# Reshaping a minibinder against the ADP-ribose pyrophosphatase YjhB

Our target is YjhB, a NUDIX-family ADP-ribose pyrophosphatase from Bacillales. The site spans a helix and neighbouring strands and loops, and mixes charged with nonpolar side chains.

Target sequence: MGYVENLRRLVGKETVILVGALVIAENDEGRILLQERTNPPGSWSFPGGLMELGETAEETAVRETLEETGLHAGGLHLFNVYSGEDTFVIAPNGDPFYCVIVAYTADHLEGTIQPDPNESASVAFLDPSALPETIVDGQQAVMKEYLRSRHSIDT

Starting minibinder, 64 residues: MEYFDFDFDDYDFDGMTAEAFVYIVREFFGSLRAMRRDGASFEELAEARAQYRELEARYLEARA

A model of the two together, with the target as the first chain:
């Protein structure tokens, strides 16, 4: 039983703060690695998930990316940390929490895409000029800031 | 409870494929899960993570 499940058993429906980590990565064509959630289809997110006890946020980002996409993300660099009211989530089971999001960029991806069908309807590298409008709530700021930072480097 | 005893001198990092590396990384995360289930100390988990970080660093360096 993982940390999040244990915590919820102890605290019931109390609103808690949880920490998540995600990966921003591009392929050689400059397309961004995203996963489409299984419910609803058409909602996209960065690979990532919640920290377990004793993990660093980098290790969480790597582990969750591997589990969700089949890819190993390496050469992680801290991009930004997101917190506050915009990170509020009600889990599918109704449990409320605020998620502190630690976002990393990755220099390298290794392996072959193997989506986890329990979590992802698809995994794809999407063109940054034609990204879906339905990035999950709480990650729109991550995408917006990343694209802005990428544009500044290009100029 | 010592789940990792890697001798990295035995590994051929120059010849390691991405598929082999990813397989080892999957085994590492599976071992961490087992260690937590079995009540491994924070120090034991930290040691295992240090071994993973060294494996990753050597693999990536060989690709540089």

All structures and outcomes here are computed, with nothing measured at the bench. Each candidate adds mutations to the current lead, the best design so far.

## p.Val22Ile/p.Arg49Lys

Val22, on the binder's first helix, grazes the target around Leu66 and His72. Arg49, on its second, forms a salt bridge with target Glu59 and a hydrogen bond to the Gly54 backbone. What does p.Val22Ile/p.Arg49Lys do to recognition?

Prediction: Recognition improves, and this candidate becomes the current lead.

Ile22 rests against target Leu66 and His72, while Lys49 keeps the salt bridge but leaves Gly54. Isoleucine's extra carbon may fill a gap, though either mutation could be responsible.

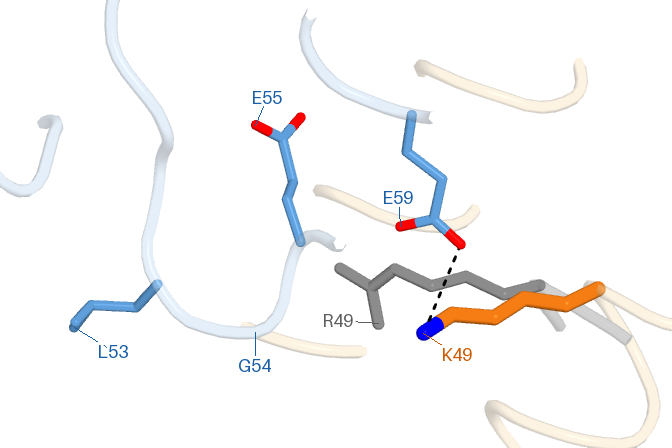
Here p.Arg49Lys appears near target Gly54 and Glu59, with the old side chain gray, the new one orange and target residues blue. The close-ups each come from a single predicted structure, whose polar contacts are dashed; a bond that most other predictions lack is treated as absent in the text.

## p.Phe29Asp/p.Arg36Leu

On the first helix, binder Phe29 lies against target Glu59, Val62 and Arg63. Binder Arg36 pairs with Glu59 and hydrogen-bonds to the target backbone at Leu53 and Gly54. Does p.Phe29Asp/p.Arg36Leu weaken binding?

Prediction: Yes, greatly.

No reliable bound arrangement emerges. Replacing a ring with a negative charge beside target Glu59 is plausibly costly, but the mutations are not separated here.

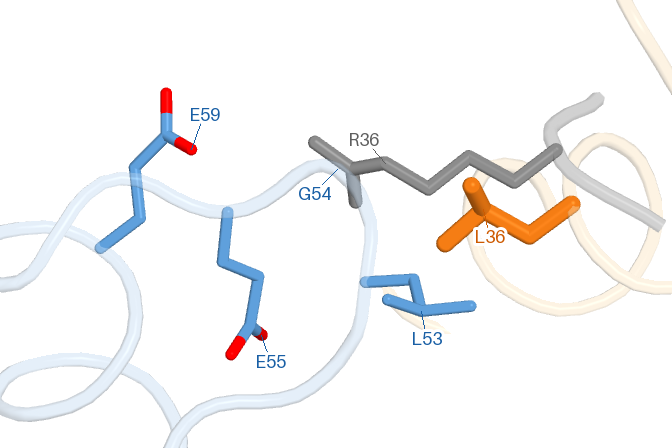
The p.Arg36Leu mutation beside target Leu53, Gly54, Glu55 and Glu59.

## p.Arg36Ala/p.Lys49Leu

Binder Arg36 and Lys49 both form salt bridges with target Glu59. How would you characterise binding after p.Arg36Ala/p.Lys49Leu?

Prediction: Severely impaired binding.

The binder cannot be placed with confidence. Removing both positive charges may leave the target's carboxylate poorly compensated.

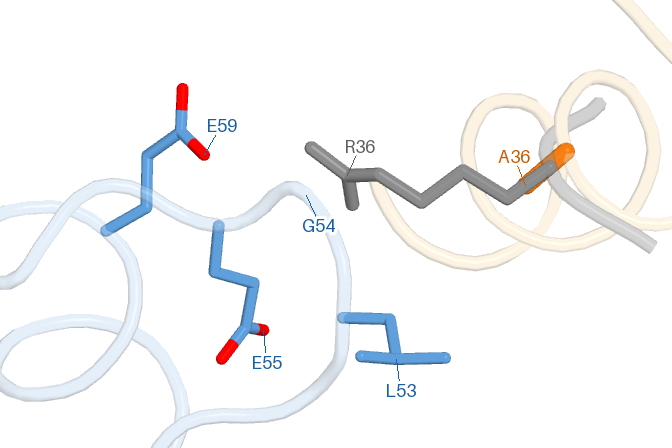
The p.Arg36Ala mutation, laid onto the earlier design's pose, with target Leu53, Gly54, Glu55 and Glu59.

## p.Ile22Ala/p.Lys49Leu

Binder Ile22 touches target Leu66 and His72, and binder Lys49 pairs with Glu59. Does the p.Ile22Ala/p.Lys49Leu variant lose affinity?

Prediction: Yes, much affinity is lost.

Its contacts are uncertain. Both candidates carrying Leu49 fare badly, which suggests the charge matters, although each also shortens another side chain.

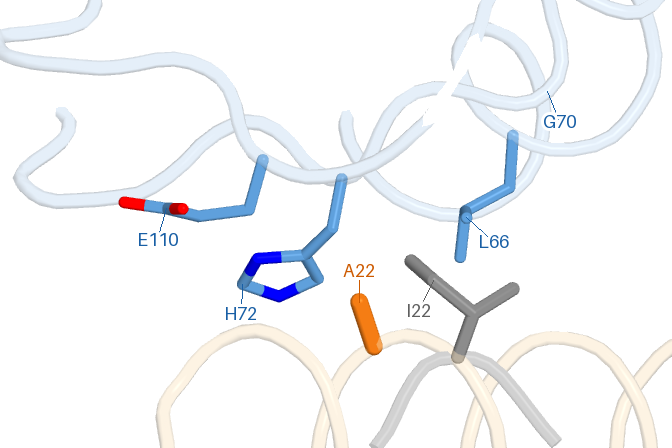
The p.Ile22Ala mutation with target Leu66, Gly70, His72 and Glu110.

## p.Ala18Leu/p.Ile22Leu

Binder Ala18 brushes target Glu110 and Gly111, a helical turn from where Ile22 meets Leu66 and His72. Can you tell me how p.Ala18Leu/p.Ile22Leu affects recognition?

Prediction: Recognition suffers badly.

No dependable complex results. Leu18 might crowd the target, or Leu22 might branch in the wrong place for this surface.

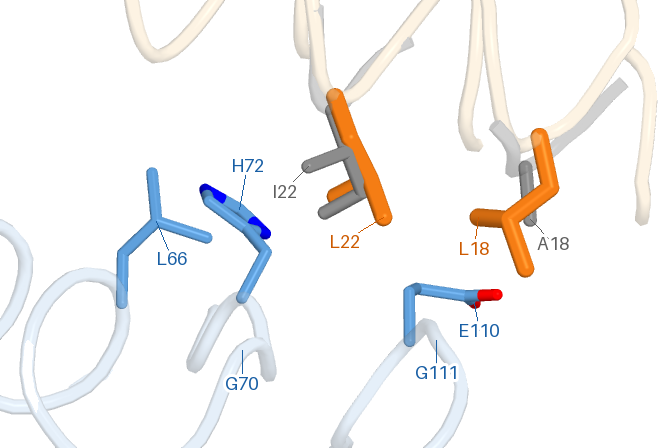
The p.Ala18Leu/p.Ile22Leu pair with target Leu66, His72, Glu110 and Gly111.

## p.Glu19Arg/p.Ile22Ala

Binder Glu19, on the first helix, has no lasting target contact, whereas Ile22 meets target Leu66 and His72. Does p.Glu19Arg/p.Ile22Ala weaken binding?

Prediction: Yes, sharply.

The binder's placement becomes uncertain. Lost packing at position 22 would fit both Ala22 candidates, but the charge reversal could also contribute.

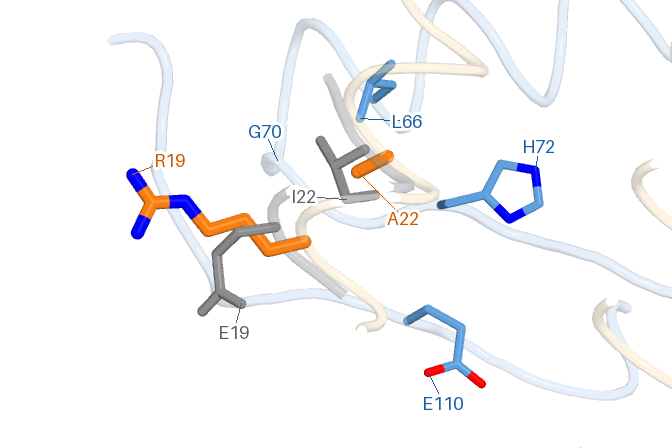
The p.Glu19Arg/p.Ile22Ala pair with target Leu66, Gly70, His72 and Glu110.

## p.Ala20Glu

Ala20 sits on the binder's first helix without engaging the target. What binding outcome would you expect from p.Ala20Glu?

Prediction: Essentially unchanged binding, so the mutation is not kept.

Glu20 finds no partner on the target either, which probably explains the tolerance.

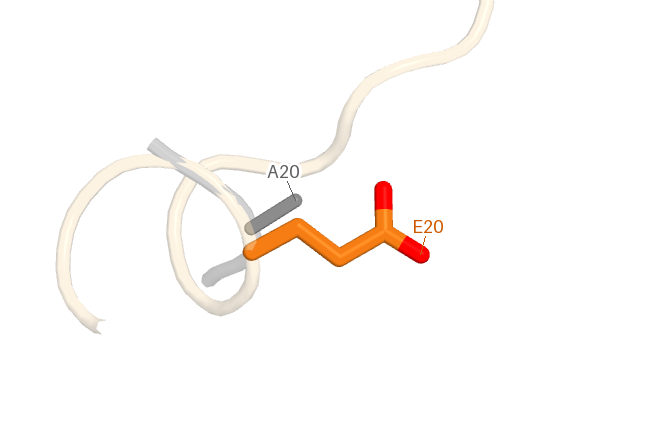
The p.Ala20Glu mutation, with no target residue close enough to draw.

## p.Phe29Arg

Binder Phe29 covers Glu59, Val62 and Arg63 on the target helix. Does the p.Phe29Arg variant lose affinity?

Prediction: Yes, a great deal.

There is no trustworthy pose to inspect, but the loss belongs to a single mutation. Arginine probably cannot replace the ring's nonpolar packing, and target Arg63 may repel it.

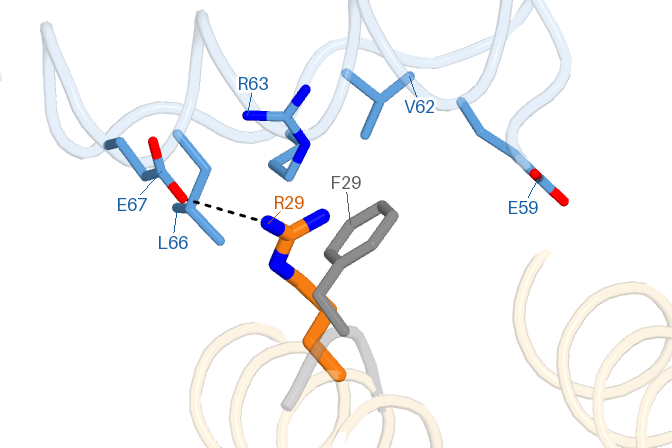
The p.Phe29Arg mutation with target Glu59, Val62, Arg63, Leu66 and Glu67.

## p.Arg26Met/p.Tyr52Thr

Binder Arg26, on the first helix, leans on target Leu66. Tyr52, on the second, skims target Val62 and His72. How does p.Arg26Met/p.Tyr52Thr change recognition?

Prediction: Recognition suffers greatly.

The binder finds no convincing position. The modest original contacts do not explain so large a loss.

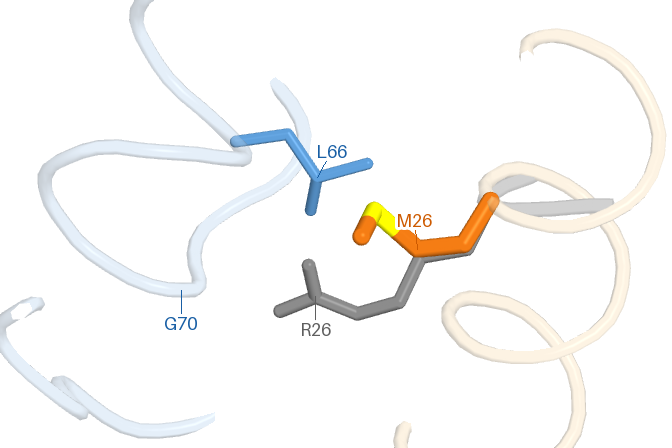
The p.Arg26Met mutation beside target Leu66 and Gly70.

## p.Arg33Asn/p.Arg36Asp

Binder Arg33, on the first helix, pairs with target Glu67 but lies near the like-charged Arg63. Binder Arg36 holds Glu59 and the target loop from Leu53 to Glu55. Does p.Arg33Asn/p.Arg36Asp weaken binding?

Prediction: No, binding looks unaffected, and the current lead stays.

Asn33 disengages, Asp36 touches target Leu53, and binder Ile22 loses its packing. Binder Arg53 now forms a salt bridge with target Glu59, which may compensate. Neither replaced arginine seems indispensable.

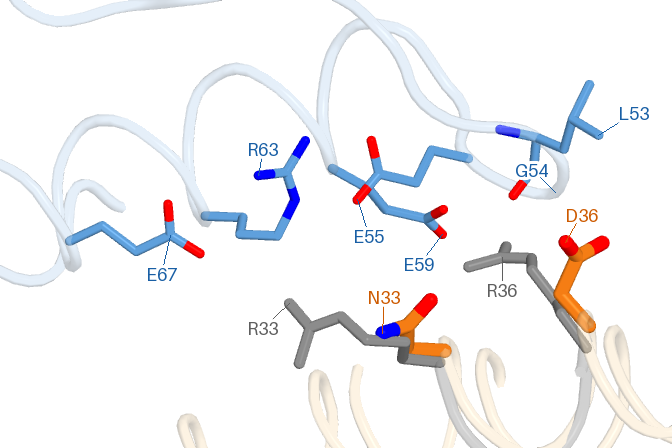
The p.Arg33Asn/p.Arg36Asp pair with target Leu53, Glu59, Arg63 and Glu67.

## p.Phe29Ile/p.Tyr59Phe

Binder Phe29 spans target Glu59, Val62 and Arg63. Tyr59, on the second helix, lies against target Glu110 and hydrogen-bonds to it. How would you describe binding with p.Phe29Ile/p.Tyr59Phe?

Prediction: Impaired binding.

Ile29 reaches only Arg63, and Phe59 still touches Glu110 but has no hydroxyl for the hydrogen bond. Either loss could account for the result.

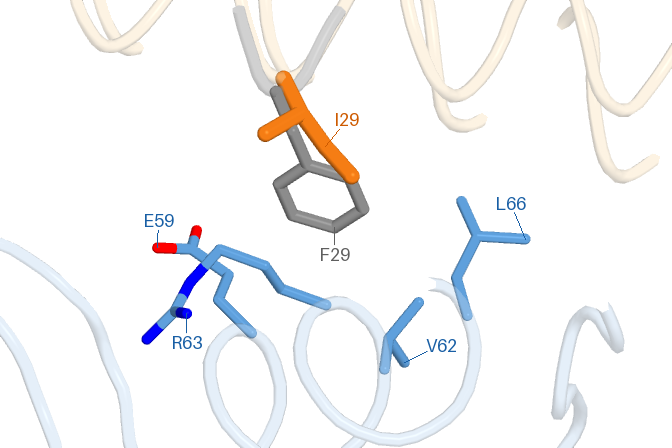
The p.Phe29Ile mutation with target Glu59, Val62, Arg63 and Leu66.

## p.Arg36Met

Binder Arg36 hydrogen-bonds to the target backbone at Leu53 and Gly54, touches Glu55 and pairs with Glu59. Does the p.Arg36Met variant lose affinity?

Prediction: No, it gains a great deal and becomes the current lead.

Met36 gives up those polar bonds and settles against Leu53 and Gly54. A flexible nonpolar chain may suit this loop because it packs without the cost of stripping water from a charge. In hindsight, the losses with Leu36 and Ala36 may owe much to their companion mutations.

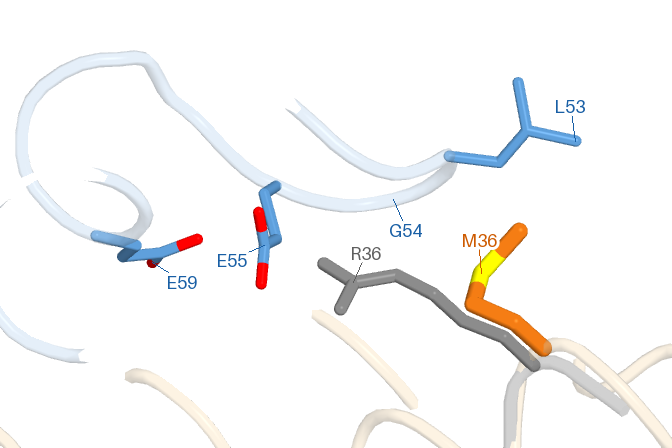
The p.Arg36Met mutation with target Leu53, Gly54, Glu55 and Glu59.

## p.Leu55Phe

Leu55, on the binder's second helix, makes no persistent target contact. What happens to recognition with p.Leu55Phe?

Prediction: Recognition suffers.

Phe55 also stays off the target, yet binder Phe29 loses contact with target Glu59, and binder Leu60 with target Glu110. The bulkier ring may shift the binder's helices.

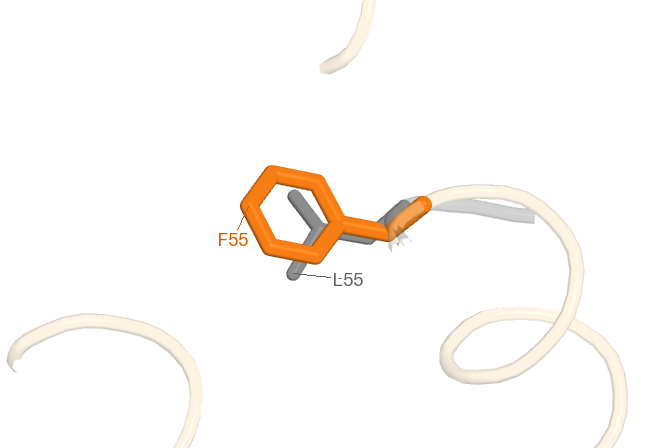
The p.Leu55Phe mutation, with no target residue near enough to show.

## p.Arg33Ala

Binder Arg33 forms a salt bridge with target Glu67. Does p.Arg33Ala weaken binding?

Prediction: No, binding looks about the same, and the current lead keeps Arg33.

Ala33 makes no lasting contact. The bridge apparently adds little, as is common when water competes for both charges.

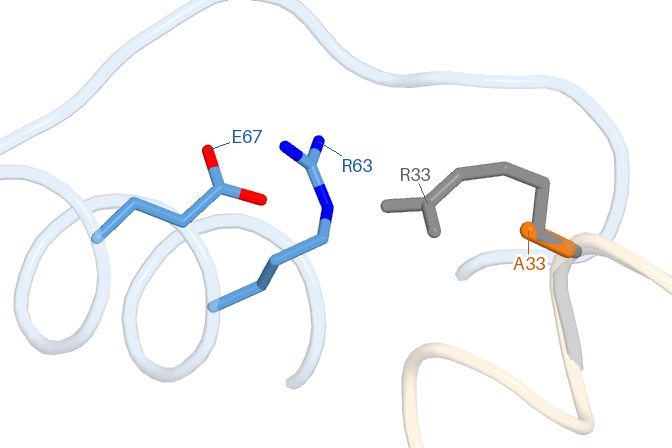
The p.Arg33Ala mutation beside target Arg63 and Glu67.

## p.Phe29Asp/p.Arg53Asn

Binder Phe29 rests on target Glu59, Val62 and Arg63, while Arg53, on the second helix, only just reaches Glu59. How would you characterise the outcome of p.Phe29Asp/p.Arg53Asn?

Prediction: Greatly impaired binding.

No reliable pose emerges. Asn53 may contribute, but every candidate replacing Phe29 does worse, which points to the missing ring.

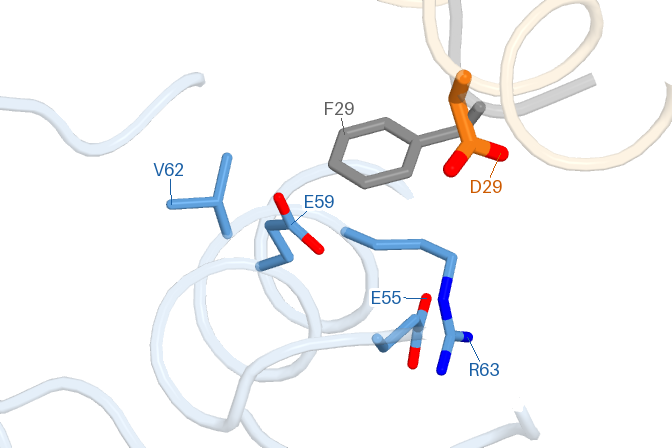
The p.Phe29Asp mutation with target Glu55, Glu59, Val62 and Arg63.

## p.Ala20Glu/p.Ala48Leu

Neither Ala20 on the binder's first helix nor Ala48 on its second holds a target contact. Does the p.Ala20Glu/p.Ala48Leu variant lose affinity?

Prediction: No, it gains affinity, and both mutations enter the current lead.

Neither new residue engages the target, so contacts do not explain the gain. Glu20 alone is neutral in an earlier design, hinting that Leu48 helps, perhaps by steadying the helices, but Leu48 is never tested alone.

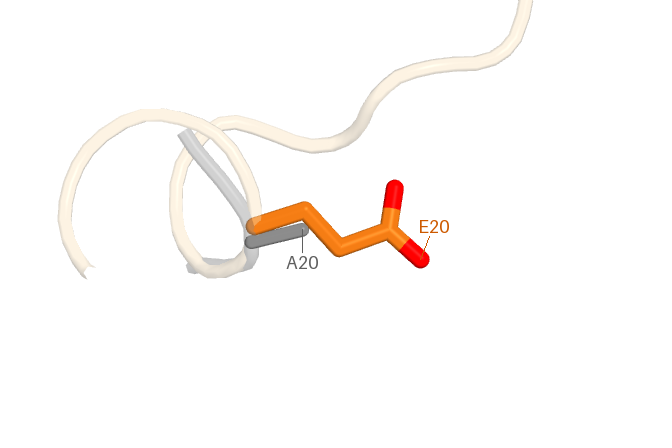
The p.Ala20Glu mutation, with no target residue within drawing distance.

## p.Leu60Arg

Binder Leu60, late in the second helix, lies against target His108 and Glu110. Can you work out the effect of p.Leu60Arg on recognition?

Prediction: Recognition looks essentially the same, so Leu60 stays.

Arg60 touches His108 only, and the hydrogen bond to target His72 passes from binder Glu56 to Tyr52. Arginine's hydrocarbon stem may stand in for leucine.

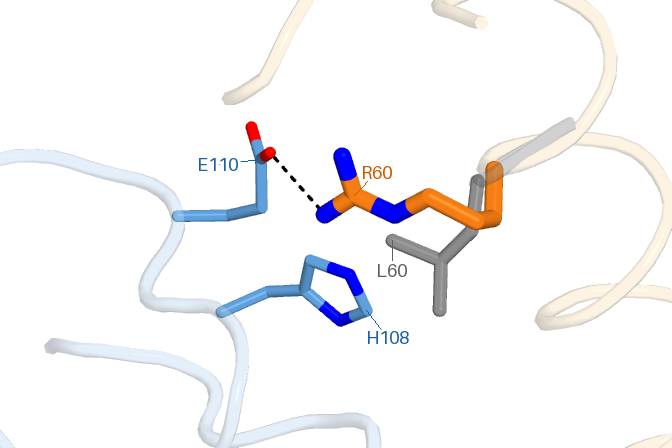
The p.Leu60Arg mutation beside target His108 and Glu110.

## p.Glu56Leu

Binder Glu56, on the second helix, hydrogen-bonds to His72 on a target strand. Does p.Glu56Leu weaken binding?

Prediction: Yes, severely.

The bound arrangement becomes uncertain. Leucine's side chain cannot hydrogen-bond, so it may leave His72 without a polar partner.

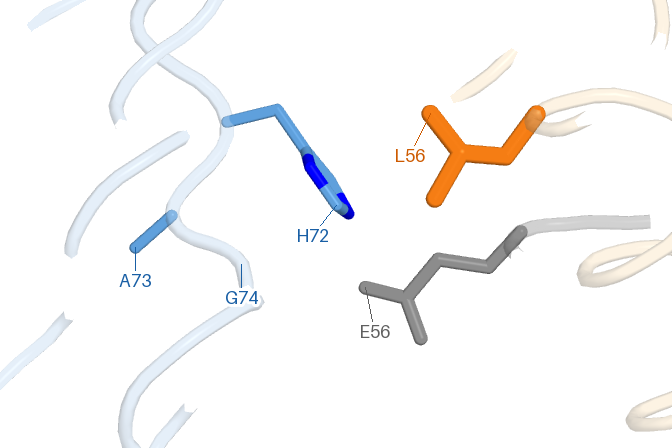
The p.Glu56Leu mutation with target His72, Ala73 and Gly74.

## What does this target want from a binder?

The best design carries p.Ala20Glu/p.Val22Ile/p.Arg36Met/p.Ala48Leu/p.Arg49Lys. Its interface is confidently modelled, and its predicted binding is far better than the starting design's.

Final sequence: MEYFDFDFDDYDFDGMTAEEFIYIVREFFGSLRAMMRDGASFEELAELKAQYRELEARYLEARA

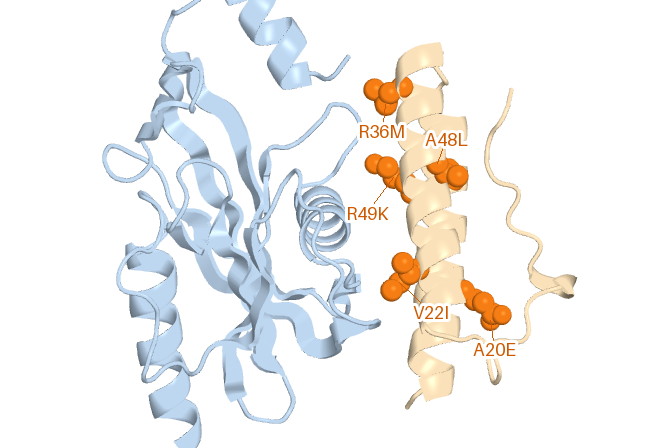
The whole final complex, with the target pale blue, the binder pale orange and side chains that differ from the start as orange spheres.

Along the binder's first helix, the predictions favor packing: an aromatic Phe29 against target Glu59, Val62 and Arg63, and a flexible, nonpolar Met36 against Leu53 and Gly54. Binder Phe21, Val25 and Arg26 cover the target's Leu66 and His72 patch, though none is tested alone. Ile22 looks worth keeping, although it is not among the final design's main contacts.

Along the second helix, they favor polar partners: a positive Lys49 for target Glu59, a hydrogen-bonding Glu56 for target His72, and possibly Tyr59's hydroxyl for target Glu110. Binder positions 20, 33 and 60 tolerate the substitutions tried.

The predictions argue against a charge at binder position 29, leucine at 56 and phenylalanine at 55. Less certainly, since the evidence comes from paired mutations, they also argue against shrinking Ile22 or removing the charge at 49.